Designing a nanobody against a G:T/U mismatch-specific DNA glycosylase

The target, a G:T/U mismatch-specific DNA glycosylase from Nitrospirota: MTKQPLLPDHLRPELNIVFVGINPGRRSAELGHHYAGHSNRFWKLIYDANLVPEPLSYRDDGRLPEWGLGLTNLVSRSTASMASLTLQDYATSRLVLMEKILRYRPRVVALLGMTLYPILFPLEPKQAGRKPGPQPTTLCDATIVLLPNPSGRNASYPYHSMLEAFRTLTPWAKSGLKSRP

The starting nanobody: EVQLVESGGGLVQPGGSLTLSCAASGFPFITYYMAWYRQAPGKKRELVAGINFLGITHYMDSVKGRFTISRDNAKNSVYLQMNSLRAEDTAVYYCATLSYSGGRVPPESQFRLWGQGTLVTVSS

Co-folded model of the target and the binder:
Amino acid sequence: MTKQPLLPDHLRPELNIVFVGINPGRRSAELGHHYAGHSNRFWKLIYDANLVPEPLSYRDDGRLPEWGLGLTNLVSRSTASMASLTLQDYATSRLVLMEKILRYRPRVVALLGMTLYPILFPLEPKQAGRKPGPQPTTLCDATIVLLPNPSGRNASYPYHSMLEAFRTLTPWAKSGLKSRP
Amino acid sequence: EVQLVESGGGLVQPGGSLTLSCAASGFPFITYYMAWYRQAPGKKRELVAGINFLGITHYMDSVKGRFTISRDNAKNSVYLQMNSLRAEDTAVYYCATLSYSGGRVPPESQFRLWGQGTLVTVSS
């Protein structure tokens, strides 16, 4: 018997954009699908930003590589009990992410949550990572784009601001997706 | 506290040896690219050696075979073993790092954290 469902990554070589969340939400882990939370705006955002050609739901997460998009998380565990991670825990998670980037060589790593930036780049100046969008840093030669957490509970980023942030990914989007109105 | 602290510099005769150490704190050391730079009086700072998170090393041509960079992830430290020292190795040696961790040698402008330096003097 398999012991537990880790939320599977959706990765393949040479994707245009890999989205990195902090950790799976509870409903996402239970259903085995990324961003399955009732209030999560991820699926609507990627459609409205023209990153995918049709409206999708969490059930379609395995299809994202068809459009050059991938999904993973920094931490594989879904429980909130990991809120007090040590410096060593962050180093381990960063190493695992870097190994994935080296293996799959995505062009862009899009961080879904403003709090991920100081975790992954503690040596950057304090003013860095304060605004969504492309960052001057790379990780294993991948371009870093920083985005707000797409949870509907994120009061700091109303939908239109979050969509504007997601639209900064357009230069890397797969060609042929521009037929949207 | 985020810092790099070098030690091990000093006066040594030509043909001698020194080991430089760099102790790192306050960041997830094991995933970082670590480098030694040096700057001689009146010269531009130059990369001496680098080591990525996988332990893959790079050396400038003039030190290859004489210098060895290594890292000890348990001690959050990087070392430069310098053998067969020459007068032209006289410089202030700096430990440096950045959050980059790929296989390529990063350009100097991307290094975010630098130590204060340790002086190595090779003289008769």
């Amino acid at each position: 018997m398999t012991k537990q469902p880790l939320l599977p990554d959706h990765l393949r070589p040479e994707l245009n954009i890999v989205f990195v969340g902090i950790n799976p939400g509870r409903r996402s882990a239970e259903l085995g699908h990324h961003y399955a939370g009732h209030s999560n705006r991820f699926w609507k955002l990627i459609y409205d930003a023209n990153l995918v050609p049709e409206p999708l739901s969490y059930r379609d997460d395995g299809r994202l590589p068809e459009w050059g998009l991938g999904l993973t998380n920094l931490v594989s565990r879904s429980t909130a009990s990991m809120a007090s991670l040590t410096l060593q825990d962050y180093a381990t998670s960063r190493l695992v992410l870097m190994e994935k980037i080296l293996r799959y060589r995505p062009r862009v790593v899009a961080l879904l949550g403003m709090t991920l930036y100081p975790i992954l780049f503690p040596l950057e100046p304090k003013q860095a990572g304060r605004k969504p969008g492309p960052q001057p840093t790379t990780l294993c030669d991948a371009t870093i784009v920083l985005l707000p957490n797409p949870s509907g509970r994120n009061a700091s980023y109303p939908y239109h601001s979050m969509l504007e942030a997601f639209r900064t990914l357009t230069p890397w989007a797969k060609s042929g997706l521009k037929s949207r109105p | 506290e985020v810092q790099l602290v070098e030690s091990g510099g000093g006066l040594v005769q030509p043909g001698g040896s020194l080991t430089l150490s760099c102790a790192a704190s306050g960041f997830p050391f094991i995933t970082y690219y670590m480098a030694w730079y040096r700057q001689a009086p009146g010269k531009k700072r130059e990369l001496v050696a680098g080591i990525n998170f996988l332990g893959i090393t790079h050396y400038m041509d003039s030190v290859k075979g004489r210098f060895t960079i290594s890292r000890d992830n348990a001690k959050n430290s990087v070392y430069l073993q310098m053998n067969s020292l020459r007068a032209e190795d006289t410089a202030v040696y700096y430990c440096a790092t950045l959050s980059y961790s790929g296989g390529r040698v990063p350009p100097e402008s991307q290094f975010r954290l630098w130590g204060q330096g340790t002086l190595v003097t090779v003289s008769s």

The site combines a helical face of the target, carrying A91, R94, L95, M98, E99 and L102, with loops that include P122, L123, E124, C140 and D141. Residues are numbered sequentially along each chain, without an antibody scheme. All structures and binding effects here are computed predictions, with nothing measured.

Q: Round 1 changes T to W at position 31 in the binder's CDR1. The threonine hydrogen-bonds to target R94 through both side chain and backbone, and rests against L95 and M98. What happens?

A: The predicted loss is large, and the parent sequence stays. No reliable binding pose emerges. The bulky indole probably fits poorly against the helix, and it removes the hydroxyl that engages R94.

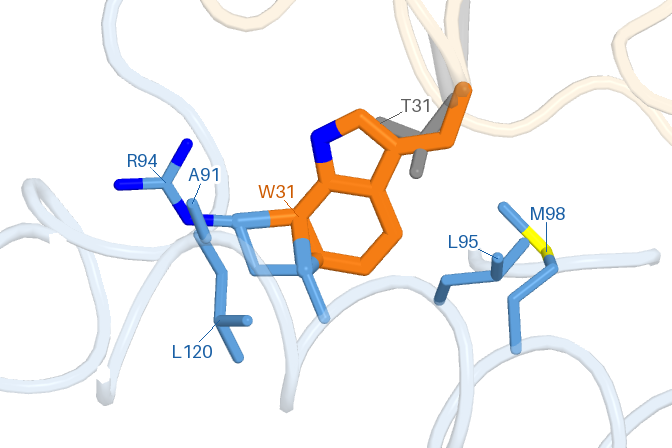
T to W at position 31, with the old side chain gray, the new one orange and target residues, including R94, L95 and M98, blue. The close-ups each come from a single predicted structure, whose polar contacts are dashed; the text goes by what most predictions agree on, which may be fewer bonds.

Q: Round 2 changes F to Y at position 53 in CDR2, where the ring lies on target L95, M98 and L102. What does the added hydroxyl do?

A: The variant ranks worse and is dropped. Tyrosine touches the same residues, so the likely cost is placing a polar group on a hydrophobic patch.

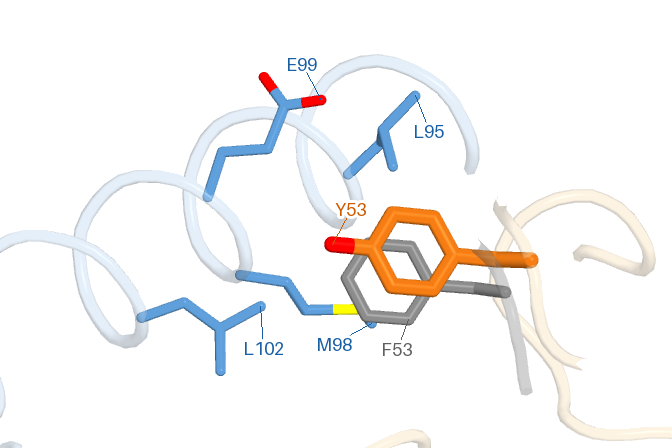
F to Y at position 53, beside target L95, M98, E99 and L102.

Q: Round 3 changes G to K at position 103 in CDR3. The glycine has no lasting target contact. How does lysine compare?

A: Predicted affinity is higher, and K103 joins the parent sequence. The lysine finds no regular partner either, and binder T31 loses its backbone bond to target R94, so the contacts leave the gain unexplained.

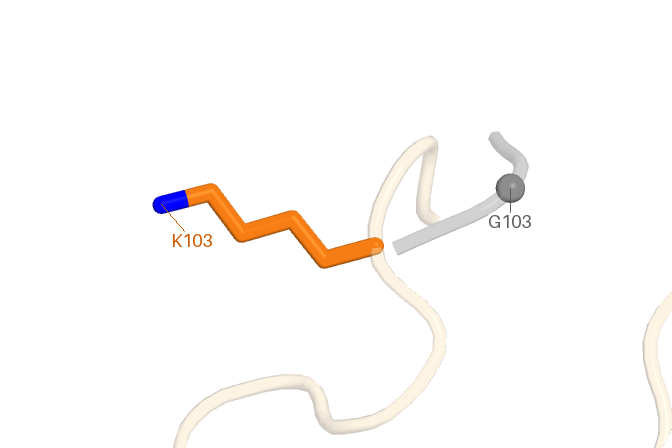
G to K at position 103, with the old binder overlaid on the new pose and no target residue near enough to draw.

Q: Round 4 changes L to R at position 54 in CDR2, where the leucine does not consistently reach the target. What follows?

A: This ranks better, and R54 is carried forward. It forms a salt bridge with target E99, while binder Y100 gains contact with target L102. The charge pair may help here, though removing an unused hydrophobic side chain could also matter.

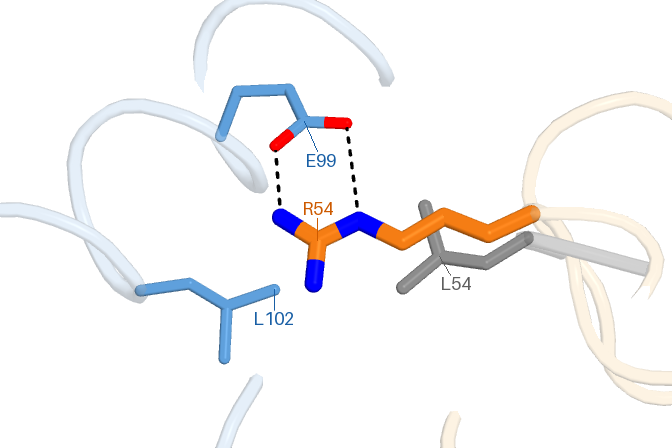
L to R at position 54, beside target E99 and L102.

Q: Round 5 combines F to Y at position 53, R to S at 54, S to T at 101 and K to V at 103. F53 covers the target helix and R54 pairs with target E99, while the others lack stable contacts. How does the set fare?

A: It is far inferior by the score and is discarded. T101 reaches target C140, but the salt bridge disappears, Y53 leaves target M98 and E99, and binder Y100 loses packing. Thinner coverage of the helix is a plausible cause.

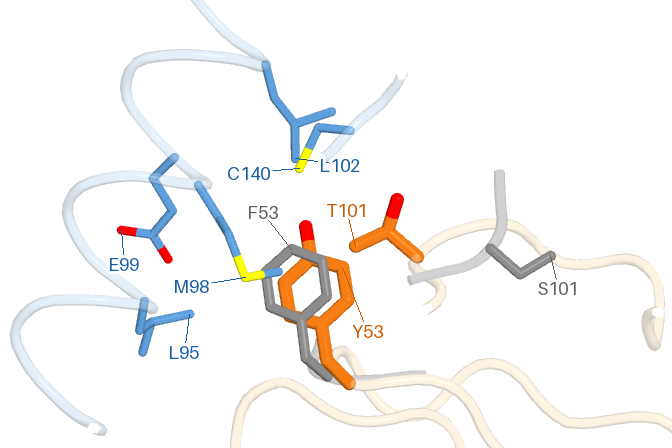
F to Y at position 53 and S to T at 101, with target L95, M98, L102 and C140.

Q: Round 6 changes R to S at position 54, H to N at 58, P to T at 107 and R to K at 112. Only the arginines engage the target, R54 at E99 and R112 at L123 and E124. What is the result?

A: Predicted affinity is much lower, so the parent sequence stands. K112 keeps the salt bridge to E124 but stops packing against it. The E99 bridge goes, and one appears between binder R104 and target D141. The loss cannot be assigned to any one mutation.

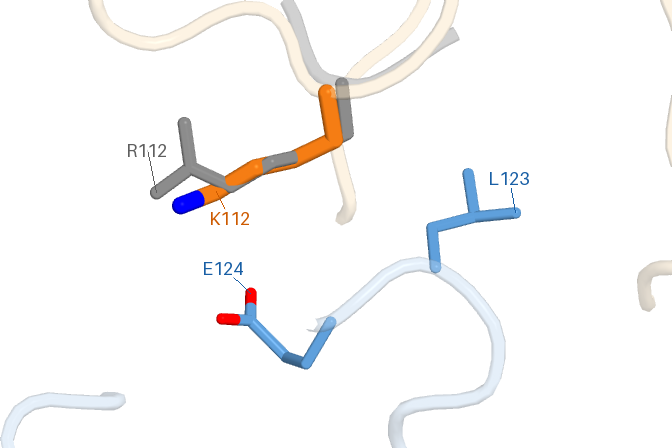
R to K at position 112, beside target L123 and E124.

Q: Round 7 changes P to F at position 28, T to E at 31, Y to E at 32 and F to K at 53. The original residues cover the target helix from A91 to L102, plus P122 and L123. How do the replacements do?

A: They rank far worse and are not kept. The complex cannot be modelled with confidence, perhaps because three new charges face a largely hydrophobic surface.

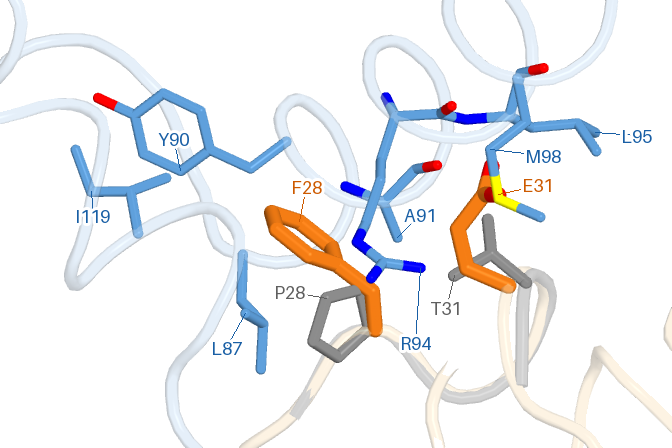
P to F at position 28 and T to E at 31, overlaid on the parent's pose near target L87, A91, R94 and M98.

Q: Round 8 changes Y to F at position 32, whose ring contacts target R94 and L123. Does the hydroxyl matter?

A: In this parent, removing it is expected to reduce affinity sharply, and tyrosine stays. F32 keeps both contacts and adds target P122, while binder Y100 and L113 lose target L102 and L123, respectively. The ring's own contacts do not explain the loss.

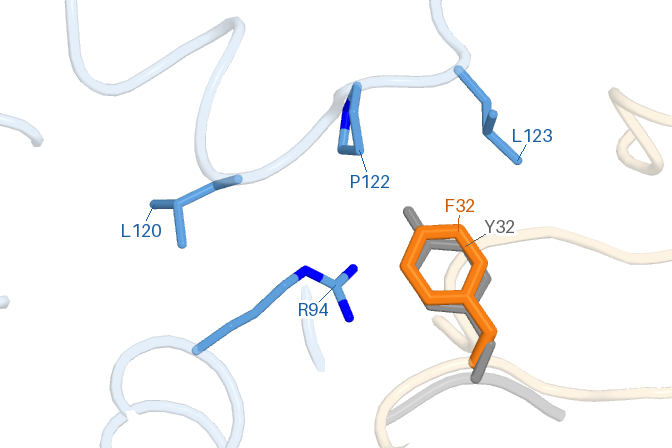
Y to F at position 32, among target R94, L120, P122 and L123.

Q: Round 9 changes L to G at position 98, a CDR3 residue with no persistent target contact. What comes of removing its side chain?

A: The result is a predicted loss, leaving the parent unchanged. G98 grazes target L123 and binder Y100 reaches target L120 and F121, but binder T31, Y32 and S99 each lose an interaction with target R94. Glycine may let the loop settle differently.

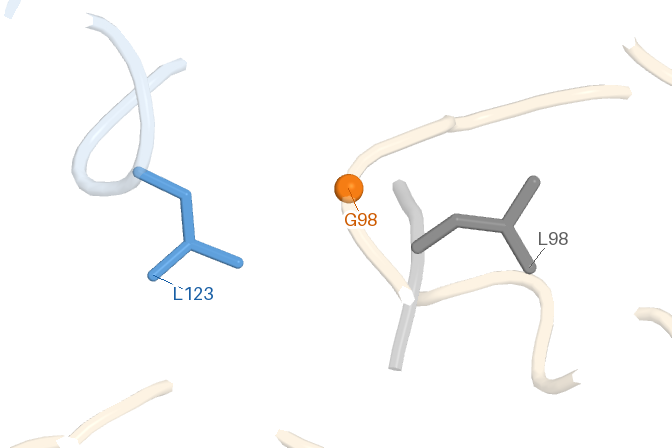
L to G at position 98, beside target L123.

Q: Round 10 changes I to V at position 30, Y to R at 32, S to D at 99 and R to G at 112. On the target, I30 touches A91, Y32 and S99 engage R94, and R112 pairs with E124. Where does this variant rank?

A: It ranks far worse and is set aside, with no dependable pose. Placing arginine near R94 and deleting the E124 salt bridge are both possible causes.

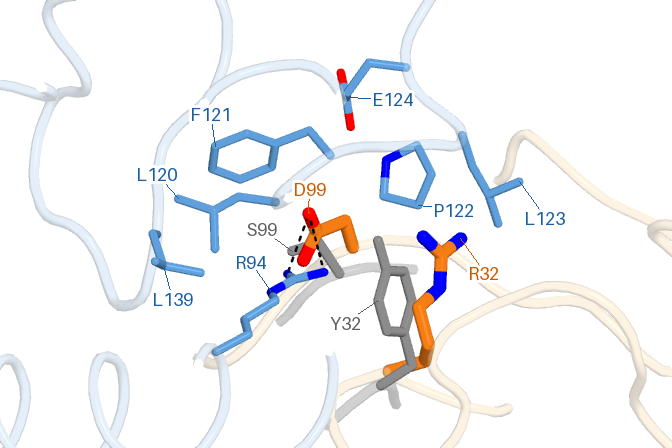
S to D at position 99 and Y to R at 32, with target R94, F121, L123 and E124.

Q: Round 11 changes F to Y at position 27, T to I at 31, S to W at 99 and L to W at 113. F27 and L113 touch target L123, while T31 and S99 hydrogen-bond to target R94. What do larger side chains bring?

A: They bring a large predicted loss, and none is retained. The binder's placement is uncertain, but crowding and the missing hydroxyls near R94 could contribute.

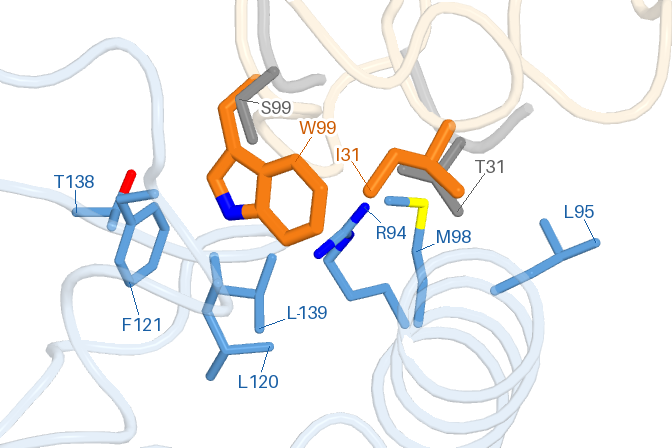
S to W at position 99 and T to I at 31, with target R94, M98, F121 and L139.

Q: Round 12 changes T to F at position 31, where threonine bonds to target R94 and touches L95 and M98. How does a phenyl ring fare?

A: It is far inferior by the score, so T31 remains. F31 still touches L95 and M98, but the pose shifts and CDR1 loses contacts with target A91 and R94. As with tryptophan, this suggests the position suits a small hydrogen-bonding residue.

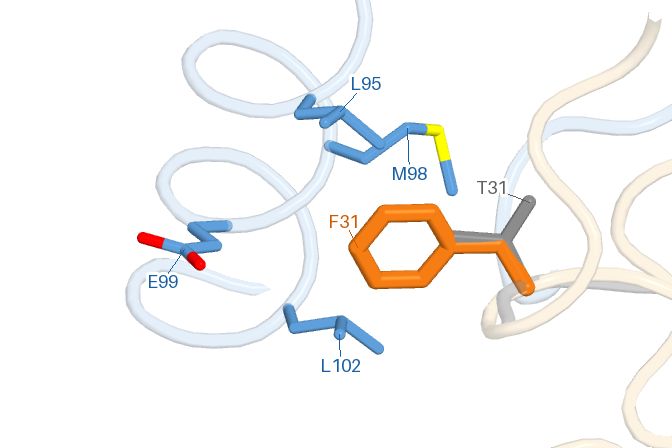
T to F at position 31, with the old binder overlaid on the new pose near target L95, M98, E99 and L102.

Q: Round 13 changes Y to F at position 32, L to G at 98, P to L at 107 and Q to E at 110. Only Y32 regularly touches the target, at R94 and L123. What is their joint effect?

A: They are expected to enhance affinity, and all four enter the parent sequence. F32 adds target P122, and G98 brushes L123. Binder P28 trades target R94 for L87, T31 regains its backbone bond to R94, and S99 switches its hydrogen bond from R94 to target E124.

The mutations at 32 and 98 each rank worse alone, so their effect depends on context. L107 and E110 have no regular target partners and might act through loop shape, but no single mutation can take the credit.

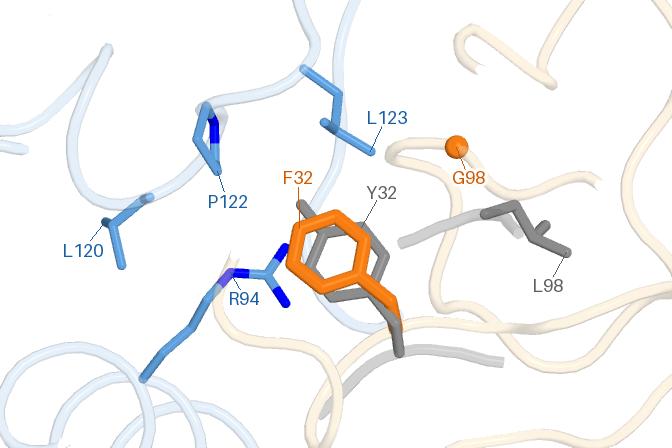
Y to F at position 32 and L to G at 98, with target R94, L120, P122 and L123.

Q: Round 14 changes R to S at position 54 alone. The arginine now pairs with target E99 and leans on L102. How does serine compare?

A: Predicted affinity is about the same, and R54 stays. Serine gives up both contacts, suggesting that the salt bridge is dispensable in this parent.

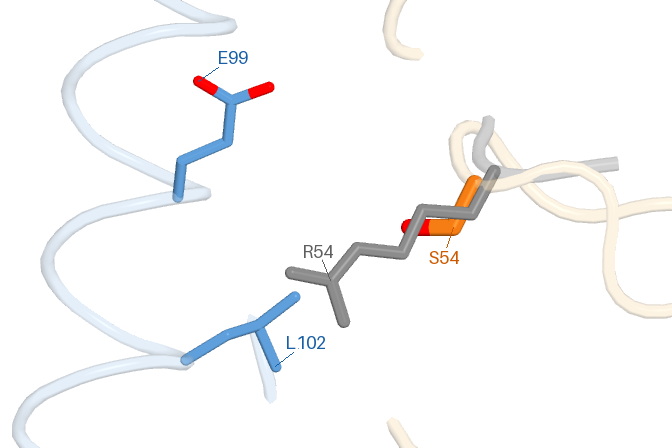
R to S at position 54, beside target E99 and L102.

Q: Round 15 changes S to T at position 99, where serine touches and hydrogen-bonds to target E124. What does an extra methyl group do?

A: The two rank about level, and serine is kept. Threonine preserves the bond and adds contacts with target F121 and T137, so the methyl seems to fit without adding much.

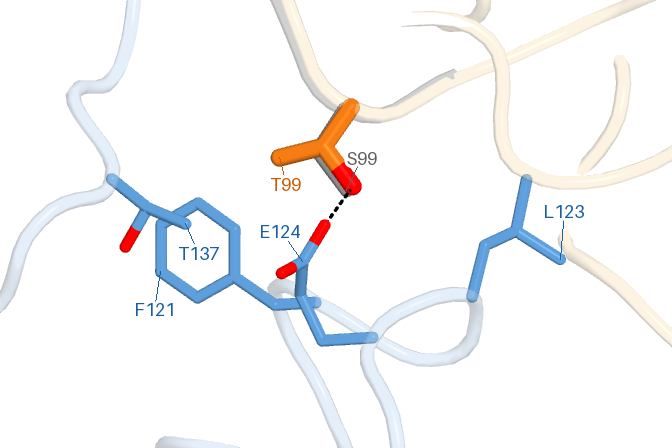
S to T at position 99, among target F121, L123, E124 and T137.

Q: Round 16 changes R to H at position 54, again opposite target E99 and L102. What does histidine offer?

A: The ranking hardly moves, and the parent holds. A hydrogen bond to E99 replaces the salt bridge, and binder P28 loses target L87. Position 54 appears to accept varied polar residues.

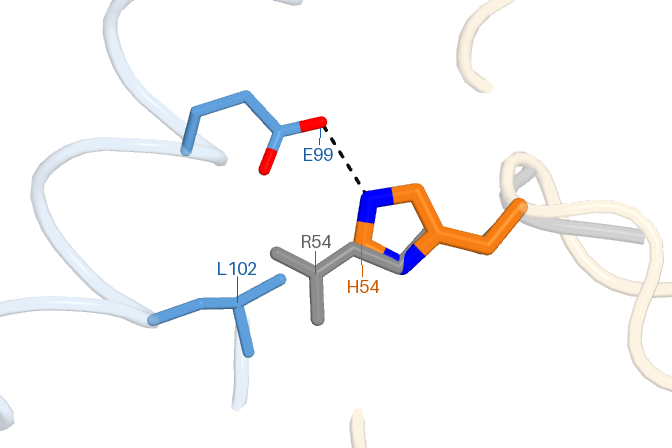
R to H at position 54, beside target E99 and L102.

Q: Round 17 changes Y to H at position 100, where tyrosine hydrogen-bonds to target D141. How does the smaller ring do?

A: Predicted affinity is lower, so Y100 stays. Histidine nestles against target M98, F121 and L139, with a backbone bond to C140. However, CDR1 loses contacts with target L87 and A91 and its backbone bond to R94, which may outweigh those additions.

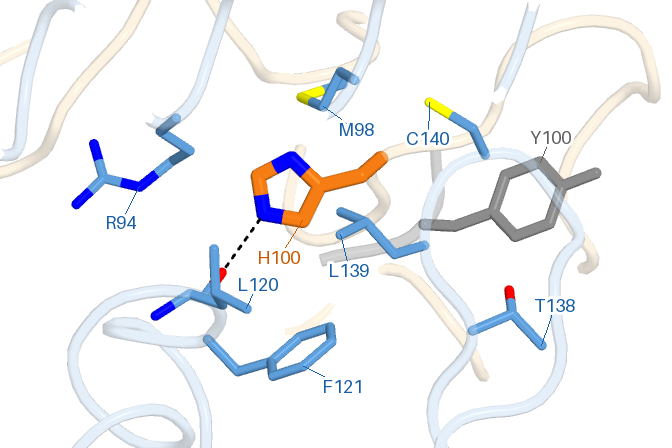
Y to H at position 100, near target M98, F121, L139 and C140.

The best design comes from round 13 and ranks far better than the start, with a confidently modelled interface. It carries F32, R54, G98, K103, L107 and E110: EVQLVESGGGLVQPGGSLTLSCAASGFPFITFYMAWYRQAPGKKRELVAGINFRGITHYMDSVKGRFTISRDNAKNSVYLQMNSLRAEDTAVYYCATGSYSGKRVPLESEFRLWGQGTLVTVSS

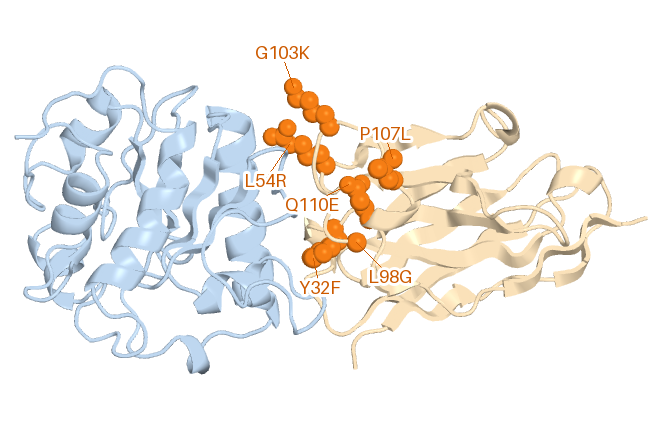
The final complex, with the target pale blue, the binder pale orange and the mutated side chains as orange spheres.

The predictions favor a binder with small, polar T31 bonded to target R94 and hydrophobic F53 covering target L95, M98 and L102. Nonpolar P28 and I30 meet target A91, while the rings of F27 and F32 meet target L123. In CDR3, the favored design has serine or threonine at 99 and arginine at 112 facing target E124, and tyrosine at 100 facing target D141. Position 54 accepts arginine, serine or histidine in the final context.

The predictions disfavor large rings at 31, a ring hydroxyl at 53, histidine at 100, and sets of mutations that load the interface with charge or bulk. They also favor judging positions 32 and 98 together with the rest of CDR3, where residues without direct contacts can still change the ranking.